# Side-chain changes in an antibody Fv against a Mahella DUF2922 protein

The site on the DUF2922 domain-containing protein from Mahella posed a mixed chemical problem. Its strands alternated hydrophobic side chains with polar and charged ones, next to a partly nonpolar helix and its adjoining loop. An antibody had to cover the greasy surface without leaving polar groups buried and unpaired. All structures were computed, and every shift in binding was a model's estimate from a predicted interface, not a measurement.

Target sequence: MENVLELLFENAAGRAFRITLNDPKPDLTPAQIQSAMALVLSNDIFDLEAGPYTISGANIITTDTTPIELA

Starting Fv: VH: QVQLQQSGAELVKPGASVKISCKASGYTFHNSYLNWVKQRPGKGLEWIGQIIPVIDMMNYNGKFKGKATLTADKSSSTAYMQFSSLTSEDSAVYFCARTGVRQDSPGDYWGQGTTLTVSS VL: DIQMTQTTSSLSASLGDRVSISCRASQDVYNELNWYQQKPDGTVKLLIHYASDLYSGVPSRFSGSGFGTDYSLTITNLEQEDIATYFCQQDYNATHTFGAGTKLEIK

This is the structural model for those sequences.
């Protein structure tokens, strides 16, 4: 089972920007995630195009692979 | 002018710990990611991981989890990589390299490399 | 992980020659491929990004091409300063991977 935390941002033109974190700590809270995303916005001098970015969401993406034993 | 200045060569014994630094200048430190790369002769280049200074979070190559610890100090614009339980397999040149914040950003500036020798 | 293969480990050529260095990915990397030069003193510099885009300050005798899984770096009009090892690297996924390098020597 693999977990990826995805922090999503977009600008007014609809261009997406994301930060991905592999294997996030299981005790990471929504408040901590929101605080990290707020830091990204407050330092919004990241490679900006077409105006400022805003938060569009955050996701945990879980992938589970179960091998099937073949004879 | 963008510059990444790494700490000097290290000669250490097996089982020891070492901390390598990479001081950035000529750009705003939290506007980029900082990456670490291992180079051994005949093994090519291996990406160890990256630090995302703006949020003080890290991505690791799974091969180096538990071996390497990445940290950064935004006030001094310096990234650190610490190794624990060193073995001869850790003898290599280690580079820091800057990338932009998008995943598809290249390593546009590299440090000069730090030679680590683990010798009994 | 995406494996990057540079099958030629070393290459010998004359001044003024044209050479090409190959890089194969284990899967499509959609042109998210970079080329780096490492000089004999260890210095690493970016040459090409996004398969074919020349990085600022890099001489135009360097060029990149390819798509899918097969990419190449071409150097024309070889000069003495081109003695180096050349690495490809994919940044398509979050775990970056490099080729083993191709060492260029001038005979």
């Amino acid at each position: 089972m693999e977990n990826v935390l995805e922090l999503l941002f977009e600008n007014a033109a609809g261009r997406a920007f994301r930060i991905t974190l592999n294997d996030p700590k299981p005790d990471l809270t929504p408040a901590q995630i929101q605080s990290a995303m707020a830091l990204v916005l407050s330092n919004d001098i990241f490679d900006l195009e077409a105006g400022p970015y805003t938060i569009s969401g955050a996701n945990i993406i879980t992938t589970d692979t179960t091998p099937i034993e073949l004879a | 002018q963008v510059q990444l200045q790494q700490s000097g060569a290290e000669l250490v014994k097996p089982g020891a710990s070492v901390k390598i630094s990479c001081k950035a200048s000529g750009y705003t430190f939290h506007n980029s990611y900082l990456n670490w790369v291992k180079q051994r002769p005949g093994k090519g280049l291996e990406w160890i991981g990256q630090i995302i200074p703006v949020i003080d979070m890290m991505n690791y190559n799974g091969k180096f989890k538990g071996k390497a610890t990445l940290t950064a100090d935004k006030s001094s614009s310096t990234a650190y990589m610490q190794f624990s339980s060193l073995t001869s397999e850790d003898s290599a040149v280690y580079f820091c390299a800057r990338t932009g914040v998008r995943q598809d950003s290249p390593g546009d500036y590299w440090g000069q490399g730090t030679t680590l020798t683990v010798s009994s | 992980d995406i494996q990057m293969t540079q099958t030629t480990s070393s290459l010998s050529a004359s001044l003024g020659d044209r050479v090409s260095i190959s890089c194969r990915a284990s899967q499509d990397v959609y042109n998210e491929l970079n080329w780096y030069q490492q000089k004999p003193d260890g210095t690493v510099k970016l040459l090409i990004h996004y398969a074919s885009d020349l990085y600022s300050g890099v001489p135009s005798r360097f060029s990149g091409s390819g798509f899918g899984t097969d990419y190449s770096l071409t150097i024309t009009n070889l000069e003495q300063e081109d003695i180096a090892t050349y690495f490809c690297q994919q940044d398509y996924n979050a775990t970056h991977t490099f080729g083993a390098g191709t060492k260029l020597e001038i005979k």

Residues are numbered sequentially along each chain, not by an antibody scheme. Antibody positions are marked heavy or light, and the parent is the best design at the time each mutant was made.

## Heavy p.Asn31Arg/p.Val101Met and light p.Asn93Ser

In the starting design, heavy Asn31 in CDR-H1 lay against target Ile45, heavy Val101 in CDR-H3 met target Phe17, and light Asn93 in CDR-L3 had no steady partner. Predicted affinity rose with arginine, methionine and serine in their places, and this mutant became the parent.

The arginine kept its neighbor and hydrogen-bonded to the backbone of target Asp44 and Phe46, while the methionine spanned target Phe17, Ile19 and Ile45. The serine made no lasting contact. Longer reach from the heavy chain may have helped, but no change was isolated.

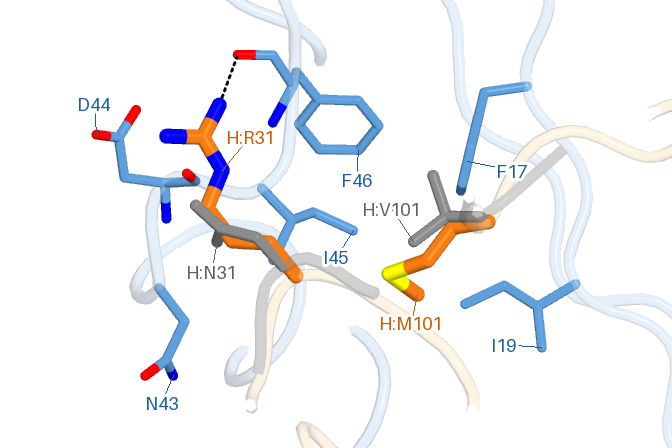
Heavy p.Asn31Arg/p.Val101Met near target Phe17, Ile19, Asp44, Ile45 and Phe46, with old side chains gray, new ones orange and target residues blue. Only one of the repeated predictions is pictured each time, with dashes for its possible hydrogen bonds; some don't hold up in repeat predictions, and the text doesn't count them.

## Heavy p.Tyr33Arg

Heavy Tyr33 in CDR-H1 only grazed target Arg18 and Ile19. Its replacement by arginine was favored by the calculation and carried forward.

The arginine settled against target Ile19. Heavy His30 and Asn59 gained hydrogen bonds to target Asn43 and Asn22, respectively, and heavy Ile55 reached target Leu39, although other contacts were lost. A flexible chain in place of a rigid ring possibly let neighboring residues seat better.

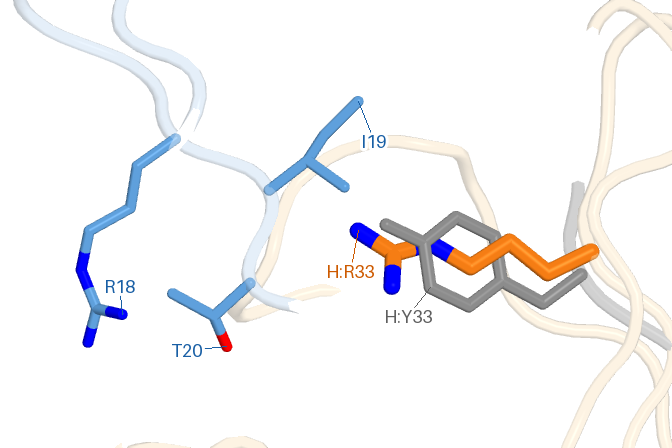
Heavy p.Tyr33Arg beside target Arg18, Ile19 and Thr20.

## Light p.Thr95Gly

Light Thr95 in CDR-L3 formed a hydrogen bond with target Asn22. With glycine there, predicted affinity fell.

Glycine offered no stable contact, and heavy Asn59 also lost its bond to the side chain of target Asn22. The threonine probably supported a polar network shared between the chains, and glycine may also have loosened the loop.

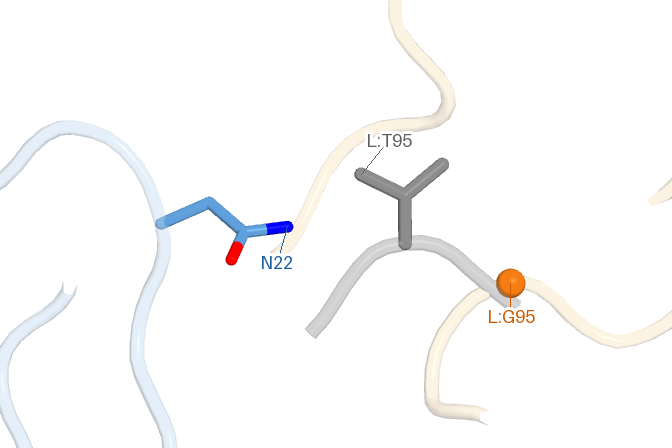
Light p.Thr95Gly with target Asn22.

## Heavy p.Arg102Val

Heavy Arg102 in CDR-H3 rested on target Phe17 and hydrogen-bonded to target Tyr53, but sat near the like charge of target Arg15. The calculation disfavored a change to valine.

Valine preserved the contact with target Phe17 but could not bond to the tyrosine. Arginine's length and polar tip were apparently worth more than relief from charge repulsion.

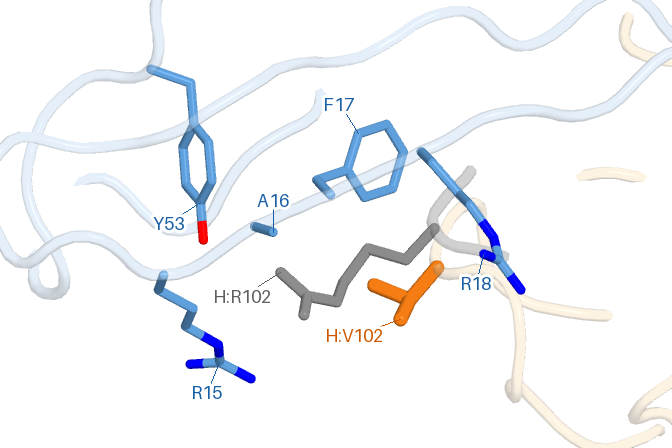
Heavy p.Arg102Val among target Arg15, Phe17 and Tyr53.

## Heavy p.Ile52Val and light p.Tyr92Leu/p.Thr95Tyr

Heavy Ile52 in CDR-H2 brushed target Ile19 and Leu21. Light Tyr92 lay along target Arg18 and bonded to it through its own backbone, while light Thr95 bonded to target Asn22. Predicted affinity fell sharply when all three were changed.

Neither new light-chain residue held a contact, and the valine merely skimmed target Leu21. Loss of these CDR-L3 interactions was a plausible cause, though the individual costs could not be separated.

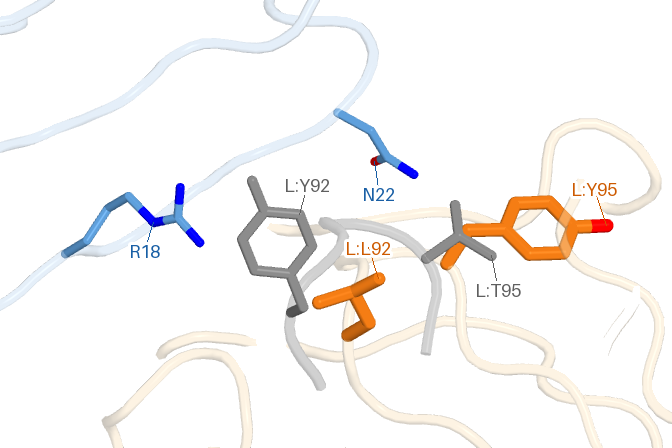
Light p.Tyr92Leu/p.Thr95Tyr with target Arg18 and Asn22.

## Heavy p.Ile52Leu/p.Asn59Thr/p.Met101Pro

Heavy Asn59 in CDR-H2 hydrogen-bonded to the backbone of target Thr20 and Asn22, bonded to the latter's side chain, and touched target Leu21. Heavy Ile52 made only marginal contact, and heavy Met101 met target Ile45. The triple mutant was strongly disfavored by the calculation.

No reliable binding arrangement emerged, so new contacts could not be read. Threonine lacks asparagine's amide and proline restricts the backbone, and either might have contributed, as might the leucine.

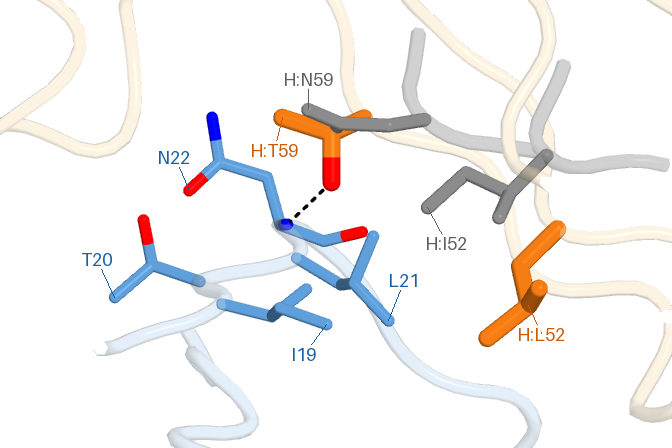
Heavy p.Ile52Leu/p.Asn59Thr near target Ile19, Thr20, Leu21 and Asn22.

## Heavy p.Asn59Arg

Heavy Asn59, with its bonds to target Thr20 and Asn22, was next changed on its own to arginine. A large fall in predicted affinity followed.

The arginine still bonded to the backbone of target Thr20, but the bonds to target Asn22 disappeared. The antibody shifted, and heavy Arg31 and Met101 left target Ile45. The long side chain seemed unable to fit where the compact amide had been.

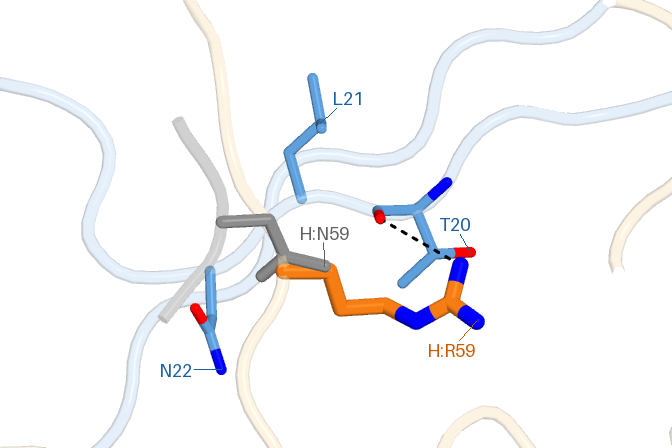
Heavy p.Asn59Arg beside target Thr20, Leu21 and Asn22.

## Heavy p.Arg31Tyr/p.Ile55Pro/p.Asn59Pro

In the parent, heavy Arg31 touched target Ile45, heavy Ile55 in CDR-H2 covered target Ala36 and Leu39, and heavy Asn59 held the target strand from Thr20 to Asn22. The calculation heavily disfavored the combined changes.

The antibody could not be placed with confidence. Two prolines may have distorted CDR-H2 while removing its amide, and the tyrosine's share remained unknown.

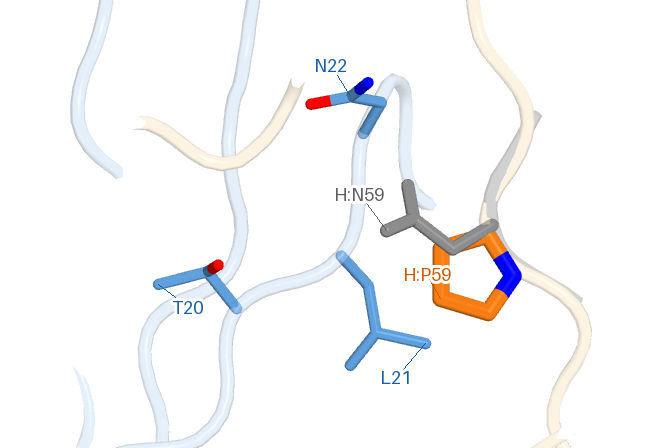
Heavy p.Asn59Pro with target Thr20, Leu21 and Asn22.

## Heavy p.Asn59Asp

Aspartate put a similarly shaped carboxylate in place of the heavy Asn59 amide that bonded to target Thr20 and Asn22. Predicted affinity fell.

The bonds to target Asn22 survived, but the one to the Thr20 backbone did not. Asparagine both donates and accepts hydrogen bonds, whereas charged aspartate only accepts, so a missing donor was a likely reason.

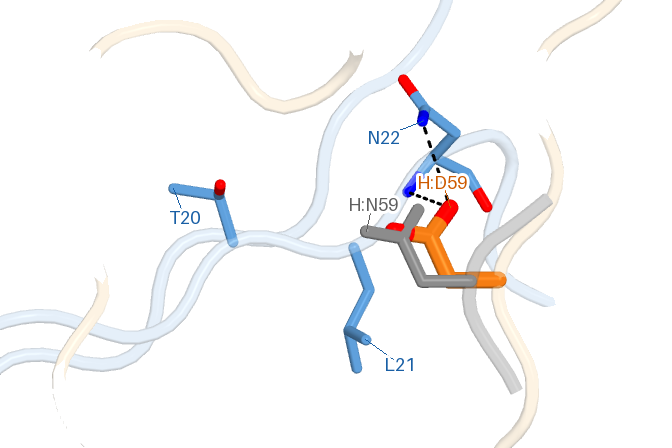
Heavy p.Asn59Asp next to target Thr20, Leu21 and Asn22.

## Heavy p.Ile55Lys

Heavy Ile55 sat against Ala36 and Leu39 on the target helix. Introducing lysine sent predicted affinity steeply down.

The modelled complex was too uncertain to assign contacts. This nonpolar patch probably offered nothing to repay the cost of stripping water from a charged amine.

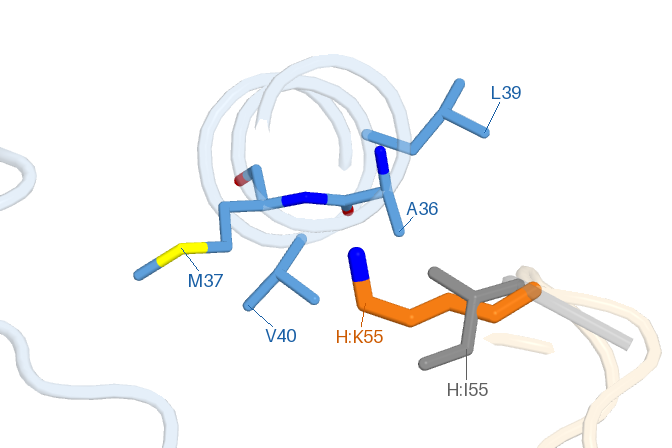
Heavy p.Ile55Lys, overlaid on the parent's pose, with target Ala36, Met37, Leu39 and Val40.

## Heavy p.Arg31Leu

Heavy Arg31, which leaned on target Ile45, was changed to leucine. Predicted affinity was essentially unchanged, and the parent was retained.

Leucine touched target Asn43 as well as Ile45. Its ability to stand in for arginine suggested that a positive charge was not required here.

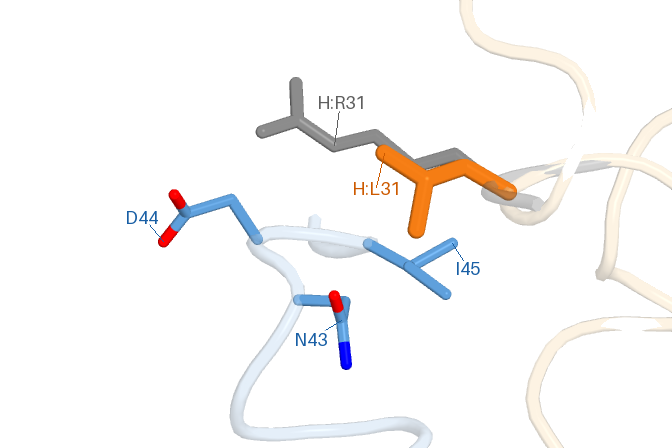
Heavy p.Arg31Leu near target Asn43, Asp44 and Ile45.

## Heavy p.Arg31Leu/p.Val54Ala/p.Asn59Val

This mutant repeated the leucine beside target Ile45, shortened heavy Val54 next to target Asn43, and replaced the strand-binding heavy Asn59 with valine. It was disfavored by a wide margin in the calculation.

No trustworthy placement was found. Because the leucine alone had been neutral, suspicion fell on the CDR-H2 changes. Valine cannot make asparagine's side-chain hydrogen bonds, but the alanine may also have carried a cost.

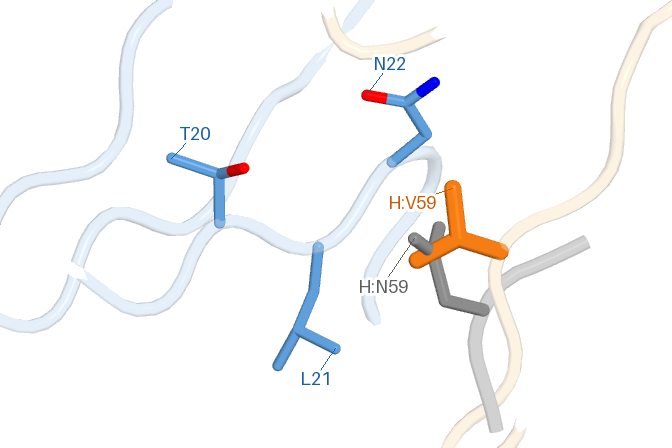
Heavy p.Asn59Val alongside target Thr20, Leu21 and Asn22.

## Heavy p.Met101Trp

Heavy Met101 contacted target Ile45 in the parent. Tryptophan at this position lowered predicted affinity.

The indole reached target Phe17, Ile19, Val40 and Ile45, yet heavy Gln103 lost its backbone pairing with target Arg18, and light Ala94 left target Leu21. The bulky ring may have filled the hydrophobic patch at the expense of the fit along the strand.

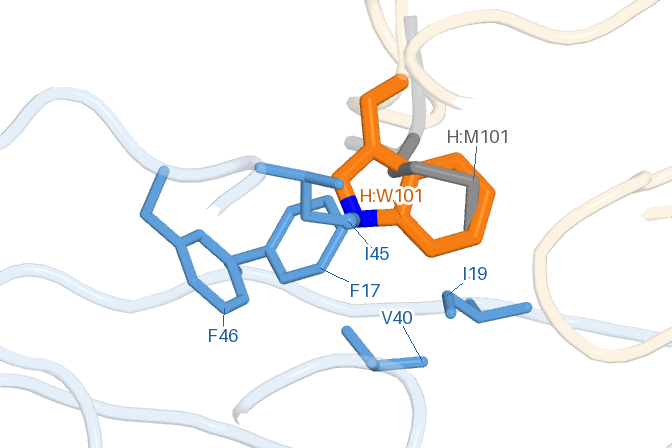
Heavy p.Met101Trp among target Phe17, Ile19, Val40 and Ile45.

## Heavy p.Met101Leu

Heavy Met101, still against target Ile45, was changed to the shorter, branched leucine. The calculation favored this mutant, which became the parent.

Leucine made only glancing contact with target Ile19, Val40 and Asn43. Heavy Arg31 gained a hydrogen bond to target Asn43, and heavy Arg102 lay against target Tyr53, while heavy Arg33 left target Ile19 and heavy Asn59 lost its bond to target Thr20. A compact side chain perhaps suited its neighbors, but the contacts did not clearly explain the gain.

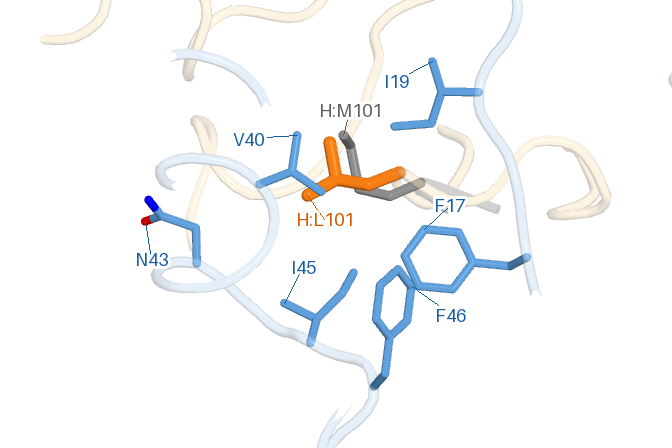
Heavy p.Met101Leu with target Phe17, Ile19, Val40, Asn43 and Ile45.

## Heavy p.Leu101Phe

Phenylalanine replaced heavy Leu101, which sat loosely by target Ile19, Val40 and Asn43. Relative to the new parent, predicted affinity fell.

The ring engaged target Phe17, Ile19, Val40 and Ile45, but heavy Arg31 lost target Asn43 and heavy Ile55 lost target Leu39. As with tryptophan, aromatic bulk appeared to add local contact while disturbing interactions elsewhere.

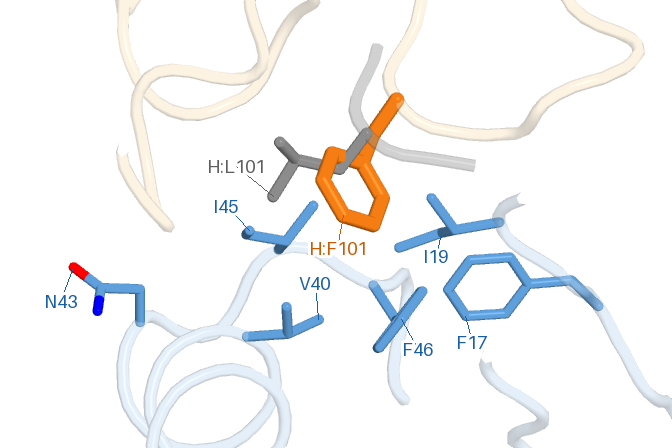
Heavy p.Leu101Phe near target Phe17, Ile19, Val40, Asn43 and Ile45.

## Light p.Ser93Lys

Light Ser93 lay just within reach of target Thr20. Lysine here was disfavored by the calculation.

Its own contact was equally faint, while heavy Asn59 lost its bond to the side chain of target Asn22 and light Ala94 left target Leu21. The effect was presumably indirect, since contacts at the changed position did not account for it.

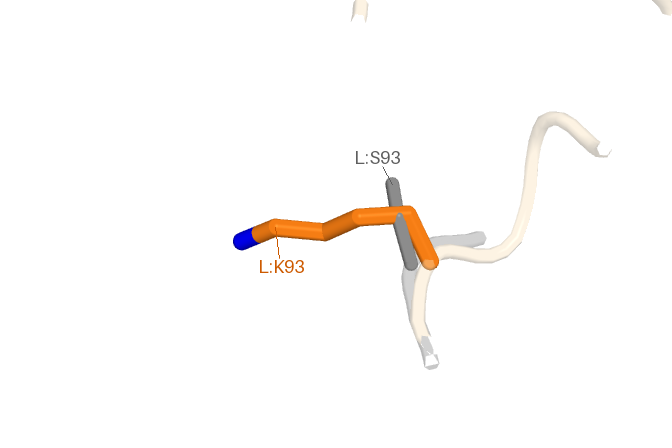
Light p.Ser93Lys, with no target residue close enough to be drawn.

## The final design and what the target wants

The best design carried heavy p.Asn31Arg/p.Tyr33Arg/p.Val101Leu and light p.Asn93Ser. Its predicted affinity was far above that of the starting Fv, and its interface was modelled with confidence.

Final Fv: VH: QVQLQQSGAELVKPGASVKISCKASGYTFHRSRLNWVKQRPGKGLEWIGQIIPVIDMMNYNGKFKGKATLTADKSSSTAYMQFSSLTSEDSAVYFCARTGLRQDSPGDYWGQGTTLTVSS VL: DIQMTQTTSSLSASLGDRVSISCRASQDVYNELNWYQQKPDGTVKLLIHYASDLYSGVPSRFSGSGFGTDYSLTITNLEQEDIATYFCQQDYSATHTFGAGTKLEIK

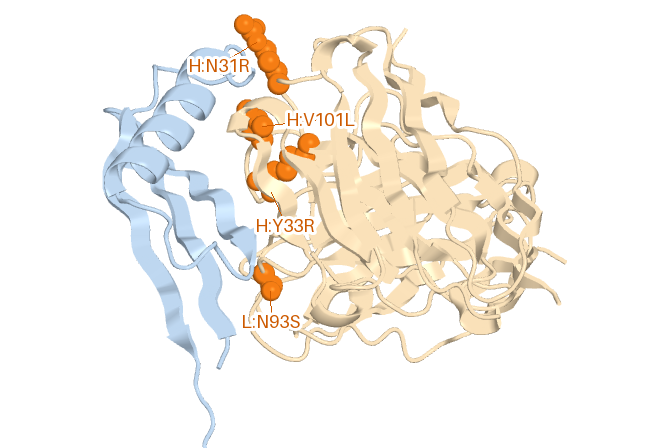
The final complex, with the target pale blue, the antibody pale orange and side chains that differ from the start as orange spheres.

Along the target strand from Arg18 to Asn22, the predictions favored well-matched polar partners. Asparagine at heavy 59 outperformed both aspartate and arginine, and threonine at light 95 shared its hold on target Asn22. Heavy Gln103 and light Tyr92 and Ala94 also lined this strand, flanked by salt bridges from light Glu32 to target Arg18 and heavy Lys65 to target Asp23, though none of these was tested alone.

Over the nonpolar surface, the predictions favored aliphatic side chains of moderate size, with isoleucine at heavy 55 and leucine at heavy 101. Arginine was preferred to tyrosine at heavy 33 and to valine at heavy 102, while heavy 31 accepted arginine or leucine. The choices to avoid, by the same calculations, were lysine at heavy 55 or light 93, glycine at light 95, loss of the amide at heavy 59, and aromatic rings at heavy 101, even though those rings touched more of the target.